# Substitutions in a nanobody against a bacterial ArsR-type protein

The target, a bacterial protein containing an ArsR-type helix-turn-helix domain: MKAAARKIGSVAGDLMPLDQLREAAERLKCTAHPHRLRIIEILFQGNFSVDEIASLCGLSQPATSGHLRLMEAKGLLKSQRAGRAVYYSVAAPQLKGIIDCVHALVSEI

The starting nanobody: QVQLVESGGGLVQAGGSLRLSCAASRRTDSIDAMAWFRQAPGKEREFVAKIHWGIPFTTYGDSVKGRFTISRDNAEYLVYLQMDSLKPEDTAVYYCAAILIWTADDPGPIKFYWGQGTQVTVSS

Here is the predicted structure of the unmutated complex.
Amino acid sequence: MKAAARKIGSVAGDLMPLDQLREAAERLKCTAHPHRLRIIEILFQGNFSVDEIASLCGLSQPATSGHLRLMEAKGLLKSQRAGRAVYYSVAAPQLKGIIDCVHALVSEI
Amino acid sequence: QVQLVESGGGLVQAGGSLRLSCAASRRTDSIDAMAWFRQAPGKEREFVAKIHWGIPFTTYGDSVKGRFTISRDNAEYLVYLQMDSLKPEDTAVYYCAAILIWTADDPGPIKFYWGQGTQVTVSS
Repeated sequence: MKAAARKIGSVAGDLMPLDQLREAAERLKCTAHPHRLRIIEILFQGNFSVDEIASLCGLSQPATSGHLRLMEAKGLLKSQRAGRAVYYSVAAPQLKGIIDCVHALVSEI
Repeated sequence: QVQLVESGGGLVQAGGSLRLSCAASRRTDSIDAMAWFRQAPGKEREFVAKIHWGIPFTTYGDSVKGRFTISRDNAEYLVYLQMDSLKPEDTAVYYCAAILIWTADDPGPIKFYWGQGTQVTVSS
């Protein structure tokens, strides 16, 4: 056993615990939907209310709210009320990497 | 912080038009959107129009939809409100607002900066 590896190289050469992978898989599954990917793209470009997101996505307000609540429950988004509207922001900045990968994947197809 | 300068208010006959403008002097903060609100005597402040800076997206209050148009200068934090088919009930003080980017790691409220307001009076 190398004493330095437990502090410095915890990522290099190590496998993640399966419980952490299980949680990560649940969060990734939440992104595996075309409307939820579009919502992430939108929210990296500003803060938008539920009605604005619905308009940008071409979805009904109930459908949009359902996606947003699910994504917030999974820790991907966070919301705040300002005046009469509820606004959303990206809470997991790692989603930028996922969006970039999705864009690269689609370009290869 | 953000300072806002409004102009273009005045007195106009019903059915007429006015164009308001608002310039934000940007300092250190990122603006997400700029908006117009209005307040008539004895009434609460009412949303009029908003334009986002990232995705060019506009929204309007129901009472002005189809009559008012918000637009922006692409190179500057400068917005315009074109007000057509004005009615006496449009009489109000019009306020420009700058709405700052909010990130989810910021526990504070979404920040609004307000202009001093410009009077619009529509006579019958």

The site spans target helix residues Q45, E52, S55 and L56, a loop at G46–F48, and strand residues including K78–Q80, A82 and Y87–S89. Numbering runs sequentially along each chain, without an antibody scheme.

Every structure and binding effect here is computed, not measured. Each variant changes the binder and is compared with the working design, initially the starting nanobody.

## 1. I55W+L100I

Does I55W+L100I raise predicted binding? No, it lowers it sharply. Binder I55, in CDR2, nestles against target I42, Q45, F48 and L56, while L100 in CDR3 only grazes target N47. The variant has no reliable pose. Tryptophan may overfill that largely hydrophobic patch, though neither substitution is tested alone.

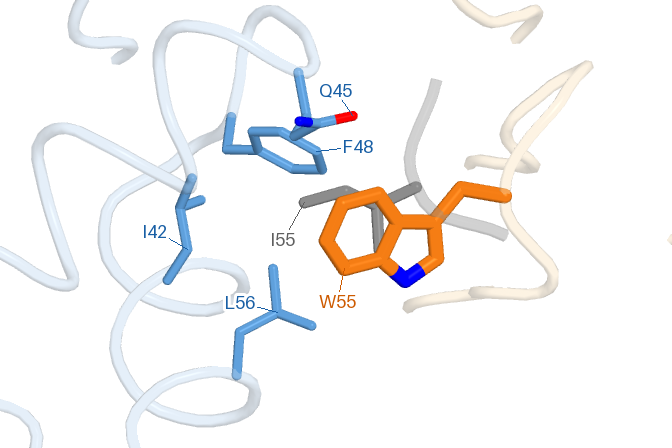
I55W beside target I42, Q45, F48 and L56, with the old side chain gray, the new one orange and target residues blue. Dashes in these pictures mark polar contacts in a single prediction; some don't hold up in repeat predictions, and the text doesn't count them.

## 2. G108E

Could G108E give a tighter modelled hold on the target? No, a looser one. Binder G108, in CDR3, hydrogen-bonds to target Q80 through its backbone. Glutamate loses that bond, and binder W102 loses contact with target N47 and Y88. The loop may need glycine's flexibility to settle here.

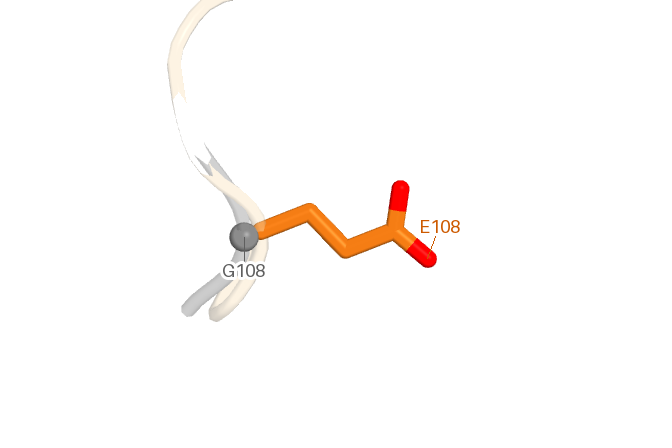
G108E, with no target residue near enough to draw.

## 3. D32T

Would D32T be a predicted gain or loss for binding? A large loss. Binder D32, in CDR1, rests against target G46 and hydrogen-bonds to the backbone of N47. With threonine, the complex cannot be placed with confidence. Its shorter, branched side chain may be unable to make that bond.

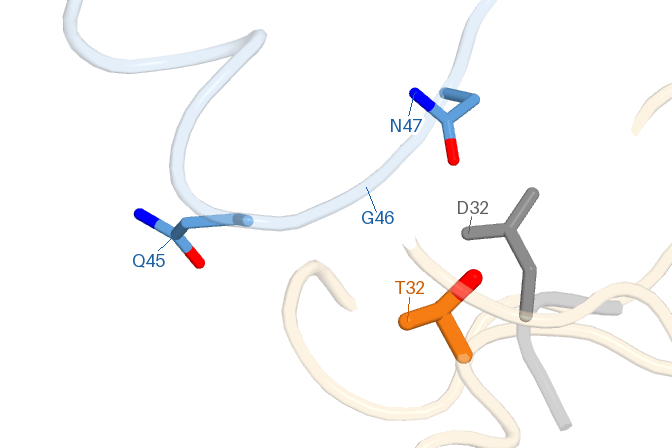
D32T with target Q45, G46 and N47.

## 4. H52Y+P109S

True or false: H52Y+P109S is expected to outbind the working design? False, it falls far short. Binder H52, in CDR2, lies against target F48 and E52 and hydrogen-bonds to the latter; P109 in CDR3 just brushes Q80. No dependable pose emerges. Tyrosine may be too long, or losing proline may loosen CDR3.

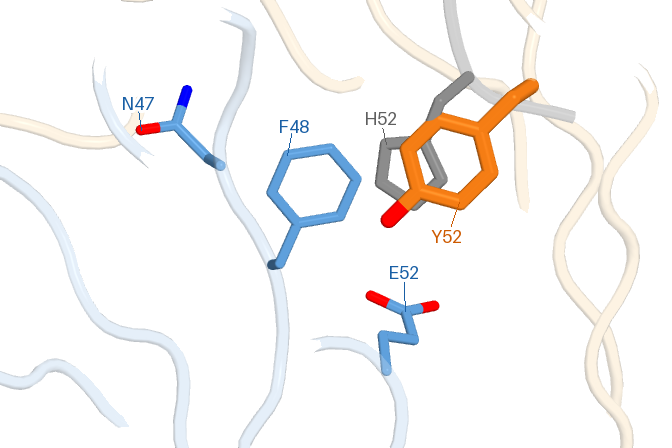
H52Y with target N47, F48 and E52.

## 5. F57W+I110Y

Does F57W+I110Y improve computed binding? No, it drops steeply. Binder F57, in CDR2, covers target helix residues E52, S55 and L56. I110, in CDR3, contacts target Q80, A82 and Y87, with a backbone hydrogen bond to Q80. The variant's placement is uncertain, and either larger side chain could crowd its site.

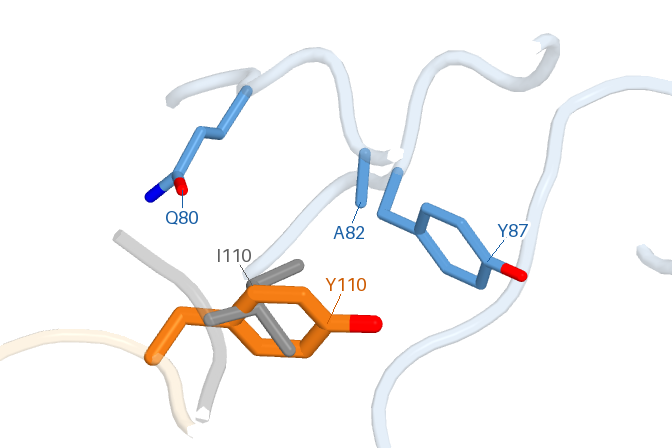
I110Y overlaid on the working design's pose, with target Q80, A82 and Y87.

## 6. D32E+I55V

Could D32E+I55V tighten the predicted hold? No, it is much looser, with no trustworthy pose. Glutamate adds a carbon to the side chain that bonds to target N47, and valine removes one from the side chain meeting F48 and L56. Both are conservative substitutions, but either may spoil a close fit.

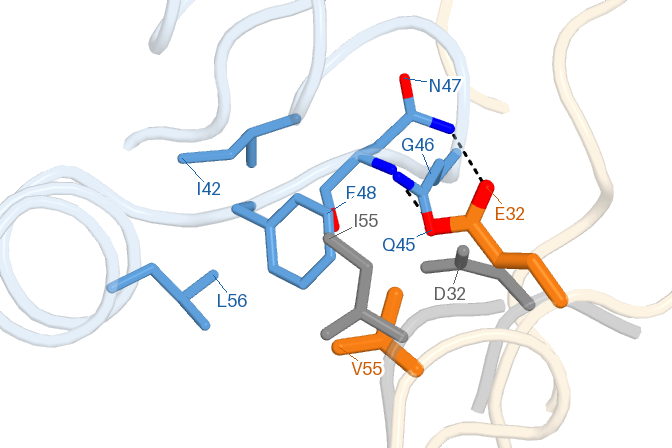
D32E+I55V with target I42, Q45, G46, N47, F48 and L56.

## 7. F57V

Is F57V a gain or a loss for modelled binding? A large loss, leaving the binder's position unresolved. Valine is still hydrophobic, but it probably cannot span target E52, S55 and L56 as the phenyl ring does. Shape seems to matter along with hydrophobicity.

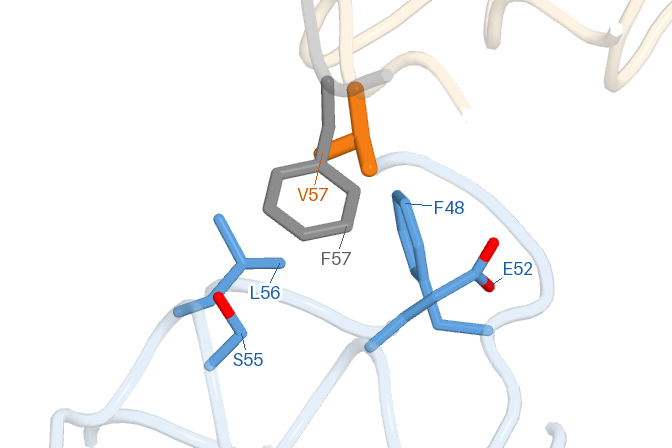
F57V with target F48, E52, S55 and L56.

## 8. H52F

True or false: H52F would beat the working design in predicted binding? False, it does far worse and yields no convincing pose. Phenylalanine keeps an aromatic ring for target F48 but cannot hydrogen-bond to target E52. Together with the tyrosine variant, this suggests the position needs a ring both compact and polar.

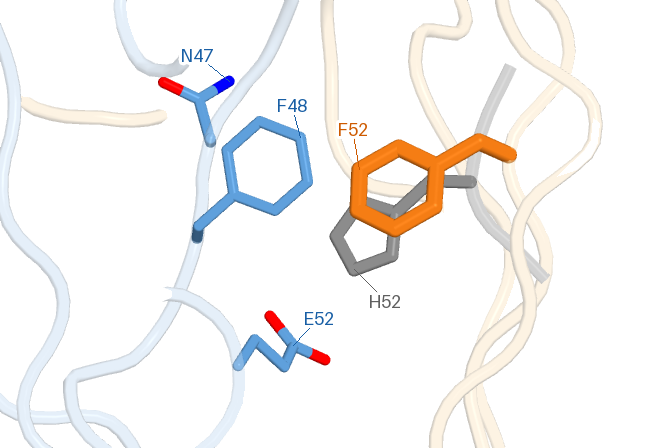
H52F with target N47, F48 and E52.

## 9. I101G+G108T

Does I101G+G108T raise expected binding? No, it lowers it greatly, and no firm pose is found. Binder I101, in CDR3, only skims target N47, but glycine there could slacken the loop beside W102. Threonine at 108 could disturb the backbone bond to target Q80. Their effects cannot be separated.

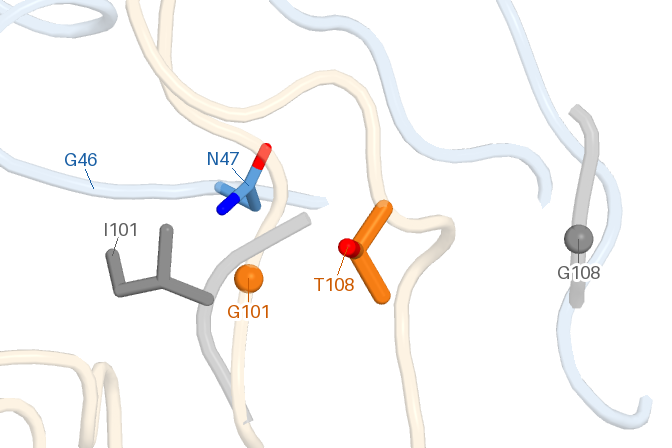
I101G+G108T with target G46 and N47.

## 10. G108Q+F112V

Could G108Q+F112V strengthen the computed hold? No, it weakens it greatly, leaving the pose in doubt. Binder F112, in CDR3, makes only marginal contact with target A82, though it may support the loop. The variant also gives up G108, which again suggests, without isolating it, a preference for glycine there.

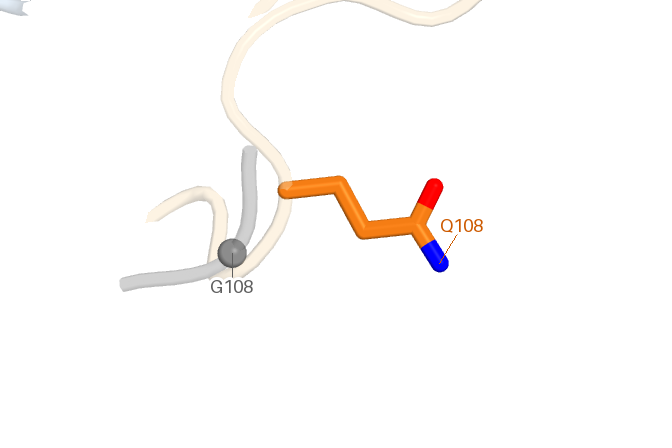
G108Q, with no target residue within drawing range.

## 11. D32N

Would D32N be a gain or a loss in predicted binding? A gain. Asparagine keeps the hydrogen bond to the target N47 backbone and leans on N47 instead of G46, although binder W102 loses contact with target Y88. Unlike threonine or glutamate, it preserves aspartate's shape, and a neutral amide may be easier to bury than a charge. D32N joins the working design.

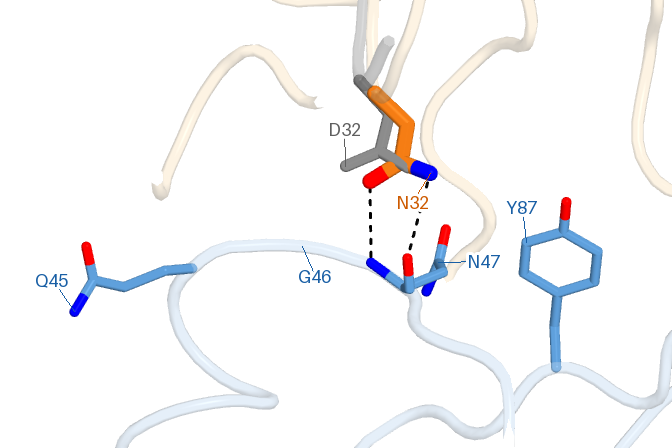
D32N with target Q45, G46, N47 and Y87.

## 12. A104D

True or false: A104D is predicted to outperform the updated working design? False, it underperforms. Binder A104, in CDR3, sits against target K78 and A91. Aspartate forms a salt bridge with K78 but loses the A91 contact, while binder I55 parts from target L56 and W102 from N47. The new charge pair apparently does not repay the lost packing.

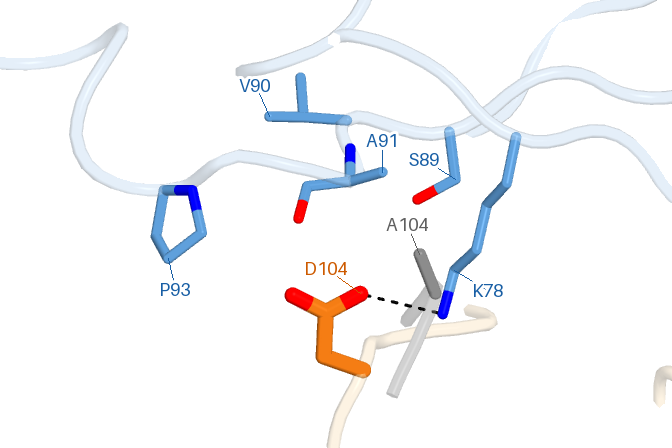
A104D with target K78, S89, V90, A91 and P93.

## 13. W102T+A104T

Does W102T+A104T increase modelled binding? No, it falls heavily, and the binder has no settled placement. Binder W102, in CDR3, contacts target N47, K78–Q80 and S89, and its backbone hydrogen-bonds to N47 and S89. Threonine is unlikely to fill that space, but added bulk at 104 may contribute too.

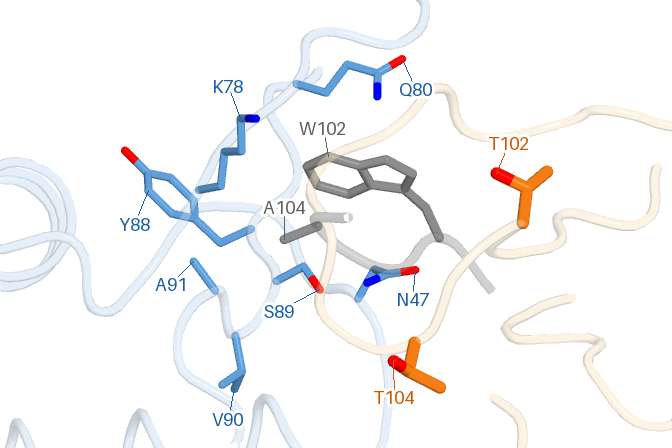
W102T+A104T overlaid on the working design's pose, with target N47, K78, Q80, Y88, S89, V90 and A91.

## 14. G54A+I99Q

Could G54A+I99Q give a tighter predicted hold? Yes, it does. In CDR2, alanine turns glycine's faint touch on target Q45 into packing. In CDR3, glutamine reaches target Y87, where I99 had no consistent contact. Binder I55 loses target I42. Either new contact could explain the gain, and both substitutions join D32N in the working design.

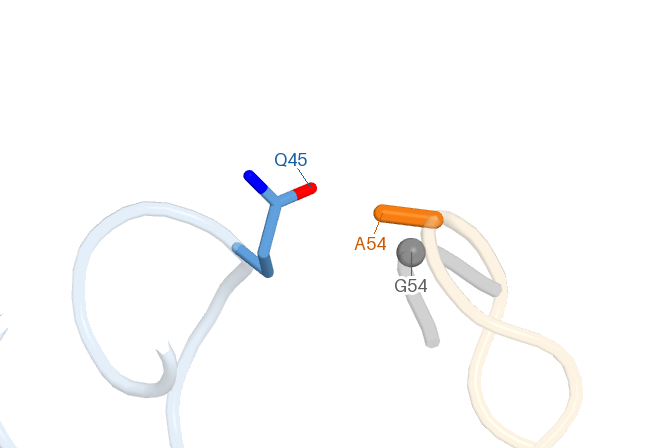
G54A with target Q45.

## 15. K50S+A104M

Is K50S+A104M a computed gain or loss for binding? A large loss. Binder K50, in CDR2, forms a salt bridge with target E52 and a hydrogen bond to Y87; serine makes neither. Methionine still touches target K78 but loses alanine's backbone bond to it and the A91 contact.

Elsewhere, binder W102 and I110 lose backbone bonds to target S89 and Q80, respectively, and Q99 leaves Y87. New contacts from I55 to target I42 and from W102 to Y87 apparently fail to compensate.

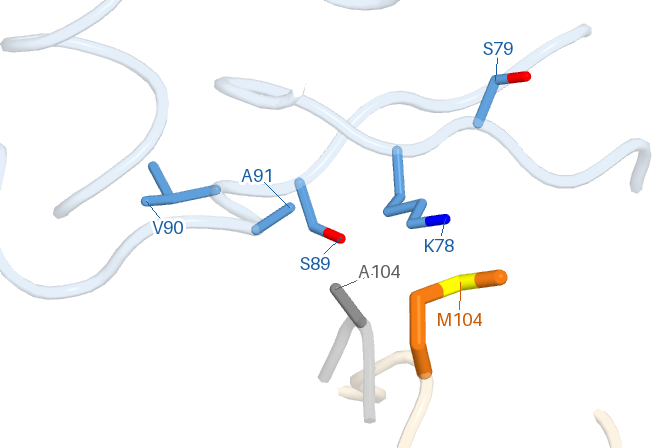
A104M with target K78, S79, S89, V90 and A91.

## 16. K50S+L100D

True or false: K50S+L100D is expected to bind better than the working design? False, it does much worse. Serine again forfeits the bonds to target E52 and Y87, while aspartate at 100, like leucine, hardly meets N47. Two large losses sharing K50S point to the lysine, although it is never replaced alone.

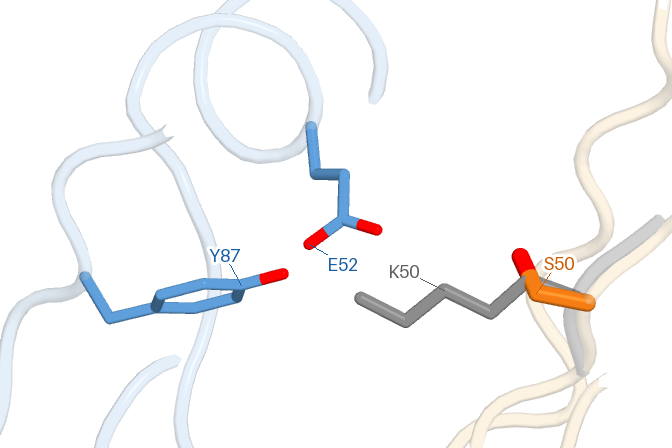
K50S with target E52 and Y87.

## What this target asks of a binder

The best design carries D32N+G54A+I99Q. It has a confidently modelled interface and far better predicted binding than the starting nanobody.

Its sequence: QVQLVESGGGLVQAGGSLRLSCAASRRTDSINAMAWFRQAPGKEREFVAKIHWAIPFTTYGDSVKGRFTISRDNAEYLVYLQMDSLKPEDTAVYYCAAQLIWTADDPGPIKFYWGQGTQVTVSS

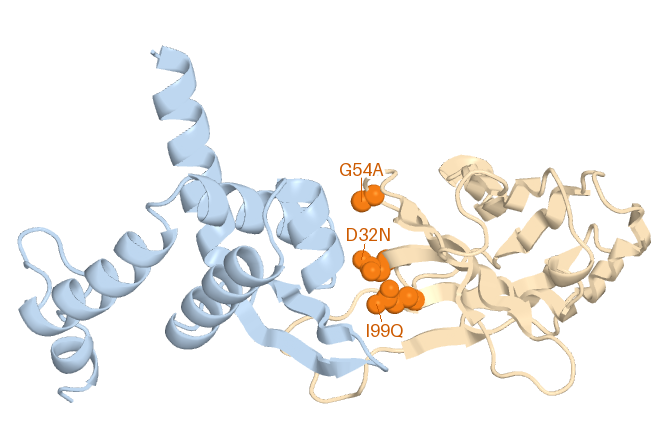
The final complex, with the target pale blue, the binder pale orange and side chains that differ from the start as orange spheres.

In CDR1, the predictions favor asparagine at 32, bonded to the target N47 backbone. In CDR2, they favor a long, positive side chain at 50 and a compact polar ring at 52, both engaging target E52. Beside them, I55 and F57 supply fitted hydrophobic surfaces for target F48 and L56.

In CDR3, they favor a broad aromatic at 102, a small residue at 104, glycine at 108 and isoleucine at 110, whose backbones hydrogen-bond to the target's strands. A54 and Q99 add contacts with target Q45 and Y87, but are supported only as a pair. The preferences at 50, 55, 102 and 110 likewise rest on combined substitutions.

The predictions argue against resizing well-fitted side chains, removing the bonds to target E52, replacing G108, or trading existing packing for a salt bridge to target K78.